# Shaping a minibinder against a PF13689 domain protein

The target is a PF13689 domain protein from Bacteriovorax sp. Seq25_V, possibly one domain of a longer chain. Its site combines helical surface with neighbouring strands and loops.

Target sequence: MIRAQSISTLDVEAALIFRIAPFVDQNIYDDTKFCILGSPRYEIYDVLKSNVENKMLGSKKVSVSKVSNSTIKNSKCSILILPNKVAVDSLQKILSETQGLIIISLNNENHVLSHFVLKRVENKIKFDANIKKIKDDDVKISSKLLRLADRTY

Starting minibinder, 71 residues: SEEEKLRNAARIMLELFVKRMREKAEKSGGKKRAKILKLIASLKKQYEKTDDASGFKDLLIELFQEALAAQ

Co-folded model of the target and the binder:
């Protein structure tokens, strides 16, 4: 995650995504697929992909893929990243029978369908945890991750 | 090991951040200079106290956050 001479918002977002993932997927570093549903710009994909390829995360079974509404059901994603606003009702229908999927959004407008939402607070990037959705989906969450969250709801 | 890789990454990032912020402090006066120097000291202490992979991940995130805020 070290860049030449500057740090972008994307670098911090990627770092937080990789910080959250191990606490919500107990097999994250053995067989974990990050899927990015992001159109038209996939800049977070490039950062996440680069970190996996440079082995900054250390796991040989972590992968990063782009997905679309038409491909997501068959992609076997562990973690779905939503960088942009999505059509929440449509995506919920598409994902209605999907199990074990953790949804991390970079846009608060997706909060209803997301387990975690990254946000900017003053000059820092923080995240909120959707405790209701986490419990409804039977996602185990550690006290360590709760301590990292800015807000839980 | 993962810990040694994270320790080295945190060290490199800290060194780059300290260099950048010292240059900024030289161009600043009063409270702004003091605030920058206090931040540098705090991050150096955190680095020296950190002893596991989890702690280095937290330190790297903090260093990235402070670098982003300083731009």
């Amino acid at each position: 995650m070290i860049r030449a001479q500057s740090i972008s918002t994307l670098d911090v977002e990627a770092a937080l995504i990789f910080r959250i993932a191990p606490f919500v997927d107990q097999n994250i570093y053995d067989d974990t697929k990050f899927c990015i549903l992001g159109s038209p710009r996939y800049e977070i994909y490039d950062v996440l992909k680069s970190n996996v390829e440079n082995k900054m995360l250390g796991s040989k079974k972590v992968s990063v893929s782009k997905v679309s509404n038409s491909t997501i059901k068959n992609s076997k994603c562990s973690i779905l990243i939503l960088p942009n606003k999505v059509a929440v009702d449509s995506l919920q229908k598409i994902l209605s029978e999907t199990q074990g999927l953790i949804i991390i959004s970079l846009n608060n407008e997706n909060h209803v369908l997301s387990h975690f939402v990254l946000k900017r607070v003053e000059n820092k990037i923080k995240f909120d945890a959707n405790i209701k959705k986490i419990k409804d989906d039977d996602v185990k969450i550690s006290s360590k991750l709760l301590r990292l969250a800015d807000r839980t709801y | 090991s993962e810990e040694e890789k994270l320790r080295n990454a945190a060290r490199i990032m800290l060194e780059l951040f300290v260099k950048r912020m010292r240059e900024k402090a030289e161009k600043s006066g009063g409270k702004k200079r003091a605030k920058i120097l206090k931040l540098i000291a705090s991050l150096k202490k955190q680095y020296e106290k950190t002893d596991d992979a989890s702690g280095f991940k937290d330190l790297l995130i903090e260093l990235f956050q402070e670098a982003l805020a300083a731009q």

All structures and binding effects here are computed, and none has been measured. Each step alters the baseline, the best design so far, and its substitutions carry forward only where stated. Substitutions are always in the binder.

## Along the binder's third helix

Is Q65M likely to gain or lose affinity? It is predicted to lose a great deal. The binder's Gln65 lies against the target's Val12, Lys124 and Ile125, hydrogen bonding to the Ile125 backbone. The variant cannot be placed reliably, perhaps because methionine lacks the amide for that bond.

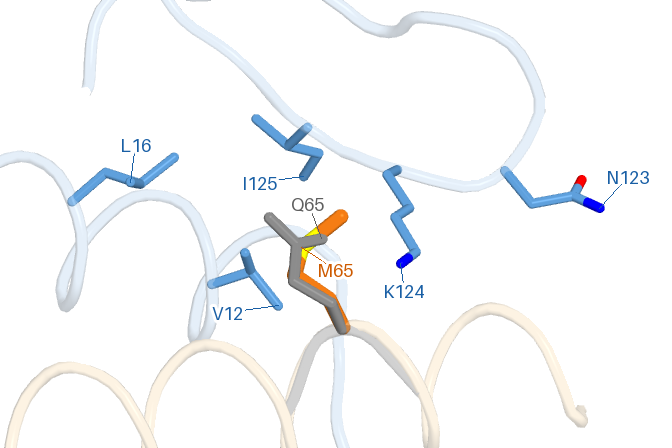
Q65M laid onto the earlier pose near Val12, Lys124 and Ile125, with the old side chain gray, the new one orange and target residues blue. Dashes in these pictures mark polar contacts in a single prediction; the text goes by what most predictions agree on, which may be fewer bonds.

What happens to binding with M13I, E62R and L68A? It likely falls sharply, and no dependable pose emerges. In the baseline, Met13 touches the target's Ile7, Glu62 pairs with its Lys124, and Leu68 covers its Ile7, Ser8, Thr9 and Val12. Charge reversal and lost packing are both plausible causes.

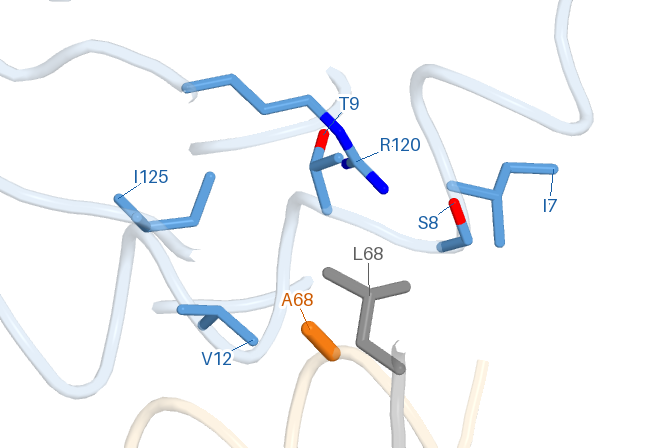
L68A beside target Ile7, Ser8, Thr9 and Val12.

What is the predicted effect of I61K? Strongly negative. Ile61 rests on the target's Leu16 and Arg19, whereas the lysine variant has no trustworthy placement. A positive charge probably suits neither the greasy leucine nor the positive arginine.

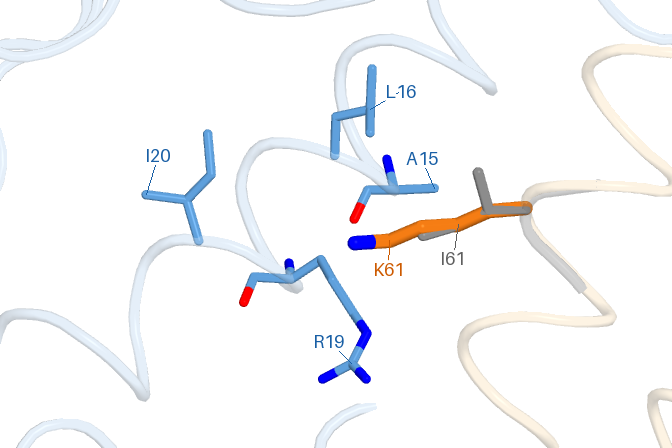
I61K laid onto the earlier pose near target Leu16 and Arg19.

Do F64I, E66Q and Q71I gain or lose affinity? They likely lose it. Phe64 and the loop residue Gln71 both contact the target's Ile7, Gln71 through a backbone hydrogen bond, while Glu66 forms a salt bridge with its Lys124. The variant's pose is uncertain, and any of the three could be responsible.

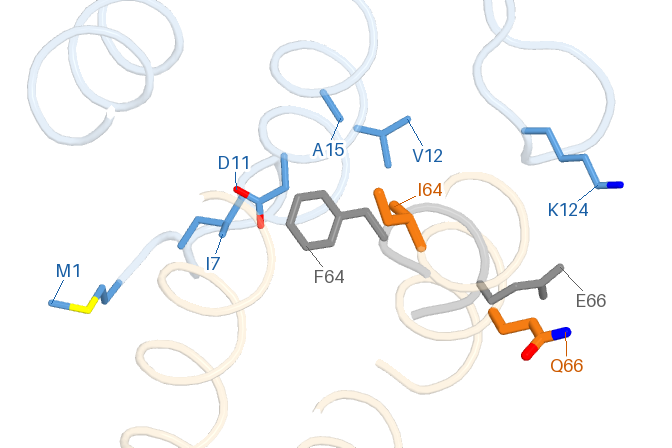
F64I and E66Q with target Ile7, Val12 and Lys124.

What happens to binding with E66R? It likely drops steeply, leaving no convincing pose. Arginine cannot keep the salt bridge to the target's Lys124 and may repel it, which would fit the milder loss in the previous step with neutral glutamine.

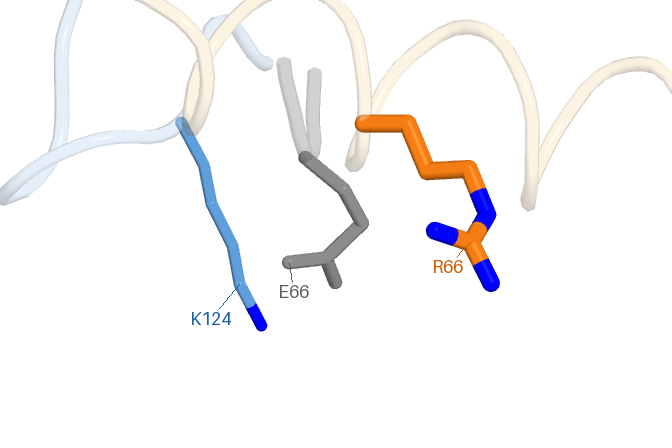
E66R beside target Lys124.

What is the expected effect of E66Q with L68W? Negative, and the complex is again unresolved. Glutamine removes the charge facing the target's Lys124, and tryptophan may fit poorly where leucine meets the target's Thr9 and Val12. Their shares cannot be separated.

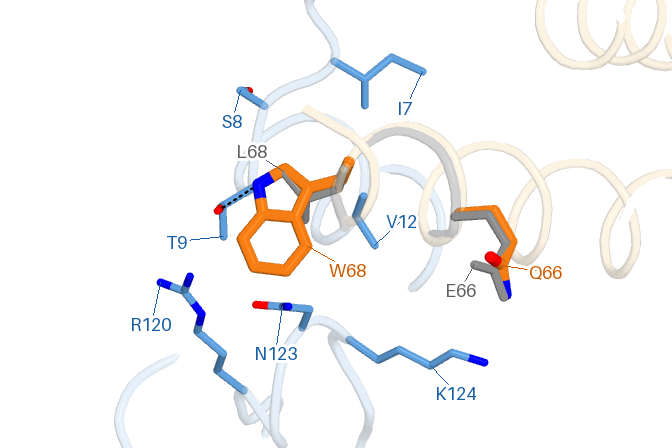
L68W and E66Q with target Thr9, Val12 and Lys124.

## The binder's first and second helices

Is M21G likely to gain or lose affinity? It is predicted to gain a great deal, and it becomes the baseline. Neither methionine nor glycine at this helix 1 position holds a steady target contact, so the effect seems indirect. The pose shifts: the binder's Leu6 reaches the target's Pro22 and Phe23, and Asn8 reaches its Met56. Meanwhile, the binder's Ile12 leaves the target's Ile2, and Ser54 loses its hydrogen bonds to Arg19. Removing the side chain may let helix 1 settle differently.

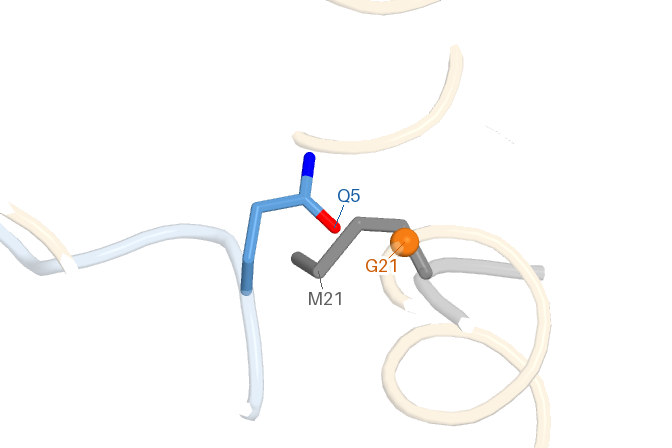
M21G near target Gln5, with the old binder laid onto the new pose.

What happens to binding with I36A? It likely stays put. This helix 2 position has no lasting target contact with either side chain. The binder's Lys57 gains a hydrogen bond to the target's Arg19 backbone, without evident benefit.

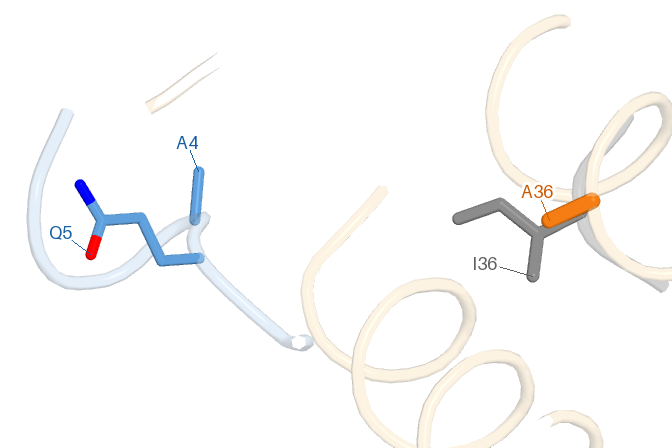
I36A with target Ala4 and Gln5.

What is the predicted effect of L16F, F17W and I40R? Strongly negative. At binder position 16, phenylalanine keeps the target's Asp11 and Asn51 but loses Val47. Trp17 gives up a faint touch on the target's Ile7, and position 40 stays off the interface. The binder's Met13, Lys24 and Phe64 also lose contacts, suggesting that the larger side chains disturb the fit.

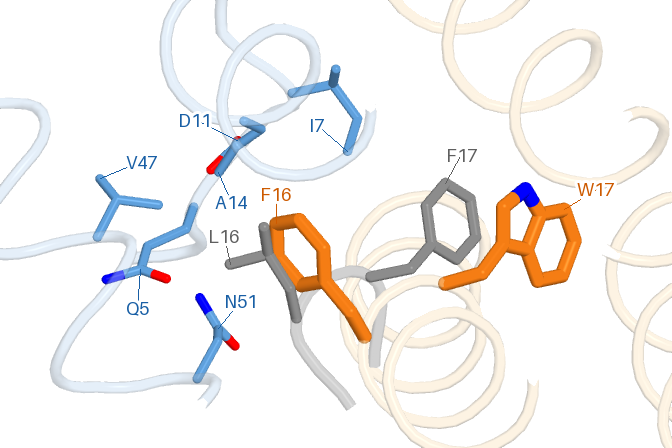
L16F and F17W with target Ile7, Asp11, Val47 and Asn51.

Do K5R and I12F gain or lose affinity? They likely gain it, and both join the baseline. Arg5 keeps lysine's contact with the target's Pro22, adds a hydrogen bond to its backbone and reaches Leu57. Phe12 meets the same target residues as isoleucine, Phe18, Val52 and Lys55, and may fill that largely nonpolar patch better. Neither substitution can be credited alone.

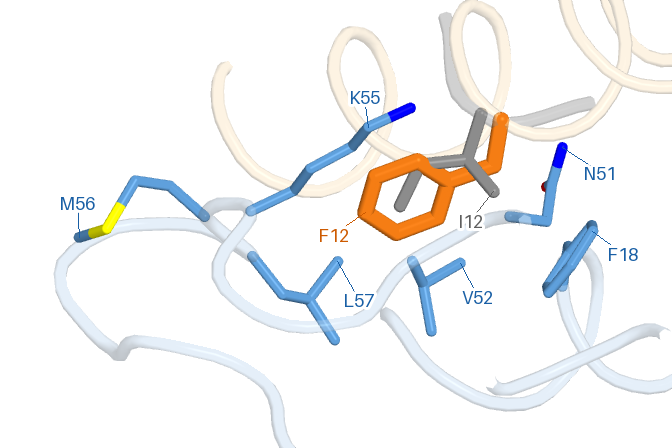
I12F among target Phe18, Val52 and Lys55.

## Around the target's Arg19 and N-terminal stretch

What happens to binding with D58Q? It likely holds steady, so the baseline keeps aspartate. The salt bridge from helix 3 to the target's Arg19 becomes a hydrogen bond, suggesting that a neutral polar partner is enough here.

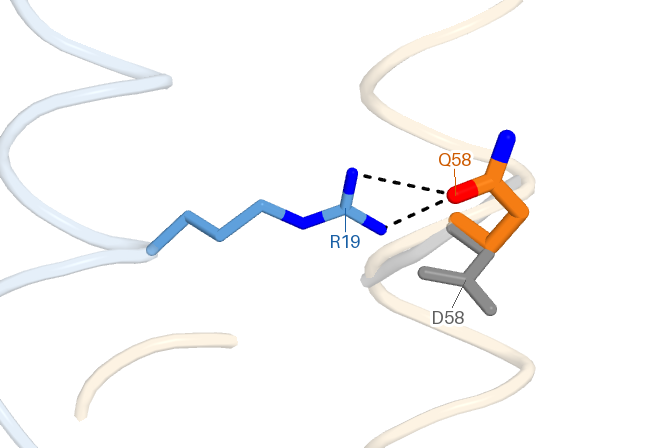
D58Q beside target Arg19.

What is the expected effect of K24F, L39Q and F64K? Strongly negative. Binder position 24 lets go of the target's Ala4, Gln5 and Ser6, and position 39 leaves its Ile2. Phe64 covers the target's Ile7, Asp11, Val12 and Ala15, whereas Lys64 ends up near the like-charged Arg120. The pose shifts, and the binder's Asp58 and Ile61 both lose Arg19. Giving up the aromatic packing probably contributes.

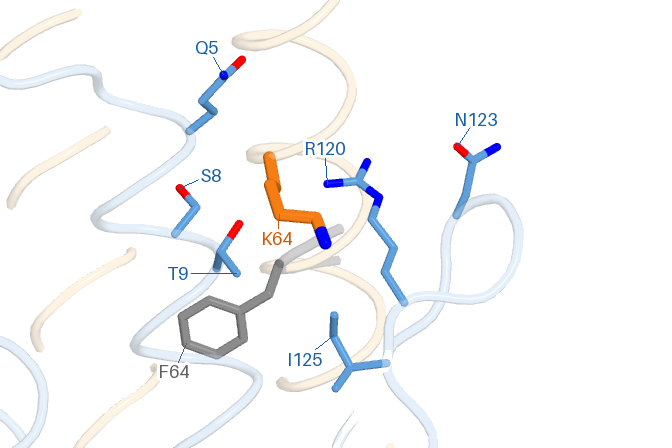
F64K near target Thr9, Arg120 and Ile125, with the old binder laid onto the new pose.

Do M13W and A69S gain or lose affinity? They likely lose heavily, with no reliable pose. Met13 now sits against the target's Ala15, Phe18 and Arg19, while Ala69 only grazes its Asn123. Crowding by the rigid tryptophan is the likelier cause, though it is not tested alone.

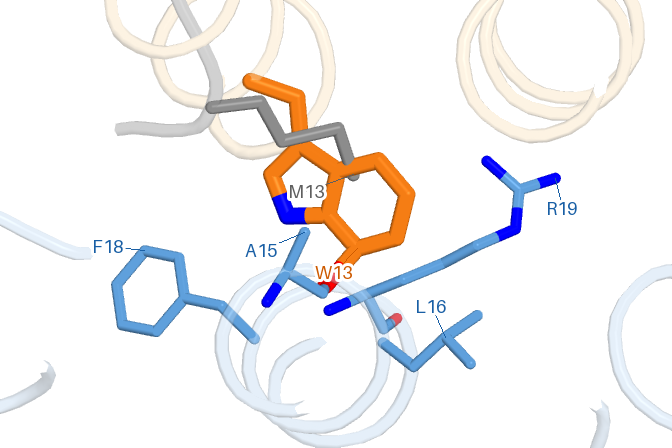
M13W among target Ala15, Phe18 and Arg19.

What happens to binding with F12W, R20K and Q71L? It likely falls a long way. Trp12 trades the target's Lys55 for Leu57 and Val62, and the pose shifts. Lys20 keeps arginine's salt bridge to the target's Asp11 but loses Ile7, and Leu71 cannot hydrogen bond to the Ile7 backbone. Tryptophan may be too large, but the other losses could matter too.

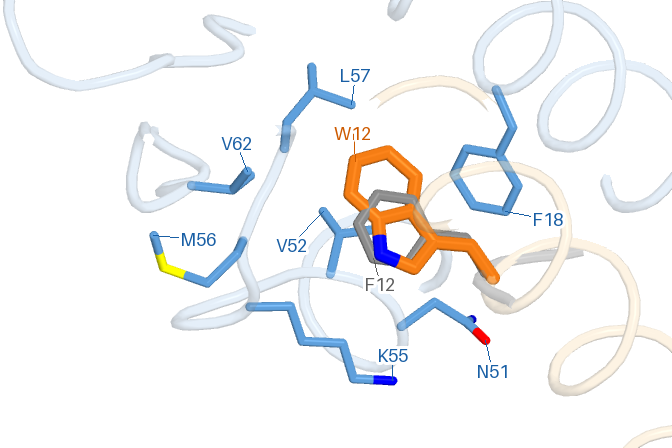
F12W among target Phe18, Val52, Leu57 and Val62.

What is the predicted effect of S54Q, K57M and L68R? Positive, and all three enter the baseline. Where serine has no steady contact, Gln54 hydrogen bonds to the target's Arg19 and Ser142. Met57 rests on Arg19, which lysine only brushes. Arg68 retains leucine's packing and adds hydrogen bonds to the target's Thr9 and Asn123 backbone, although it lies near the positive Arg120. Together, the added contacts appear to outweigh that repulsion.

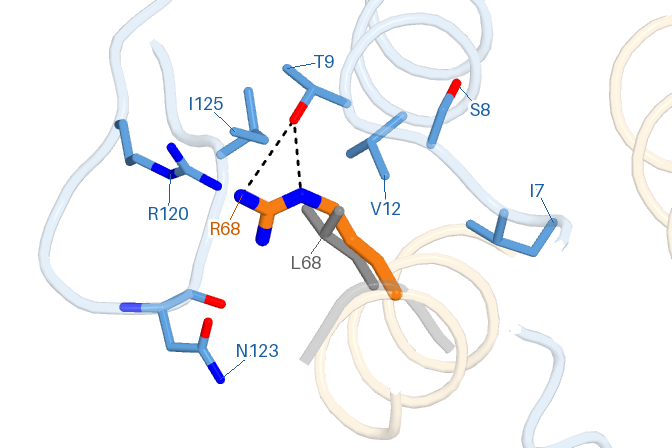
L68R with target Thr9, Val12, Arg120 and Asn123.

Do E23M and Q71M gain or lose affinity? Likely neither, so neither is kept. Binder position 23 makes no steady contact either way. Met71 exchanges the hydrogen bond to the target's Ile7 backbone for packing on Gln5, apparently an even trade.

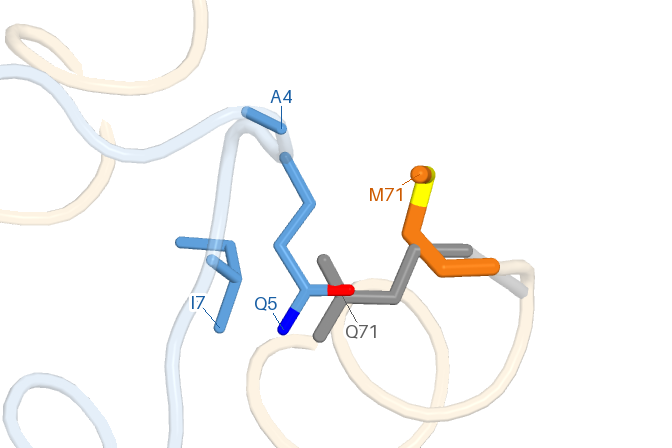
Q71M with target Gln5 and Ile7.

## What the target asks of a binder

The best design carries K5R, I12F, M21G, S54Q, K57M and L68R. It has a confidently modelled interface and is predicted to bind far better than the start.

Final sequence: SEEERLRNAARFMLELFVKRGREKAEKSGGKKRAKILKLIASLKKQYEKTDDAQGFMDLLIELFQEARAAQ

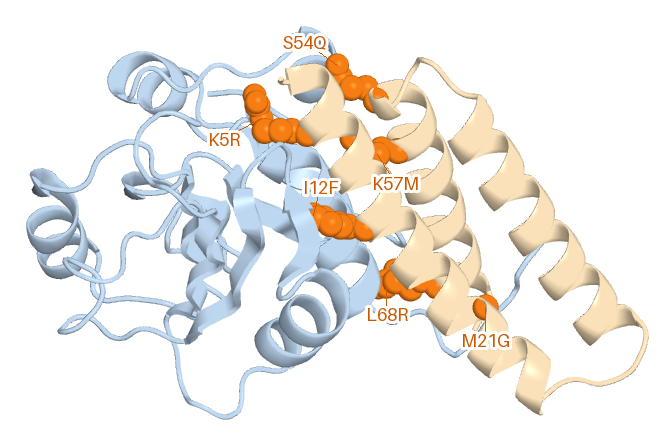
The final complex, with the target pale blue, the binder pale orange and side chains that differ from the start as orange spheres.

On helix 1, the predictions favor glycine at 21, the only single substitution that helps. They also favor Arg5 at the target's Pro22 together with Phe12 at its Phe18 and Val52. Met13 and Leu16 supply nonpolar packing, and Arg20 pairs with the target's Asp11.

On helix 3, they favor surrounding the target's Arg19 with polar side chains at 54 and 58 and nonpolar ones at 57 and 61. Phe64 covers the target's Ile7 and Val12, Gln65 bonds to its Ile125 backbone, and Arg68 combines packing with hydrogen bonds. Glutamate is worth keeping at 62 and 66, although only Glu62 pairs with the target's Lys124 in the final model.

The clearest things to avoid are lysine at 61, methionine at 65 and arginine at 66. Larger aromatics at 12, 13, 16 and 68 also accompany predicted losses, but only alongside other substitutions.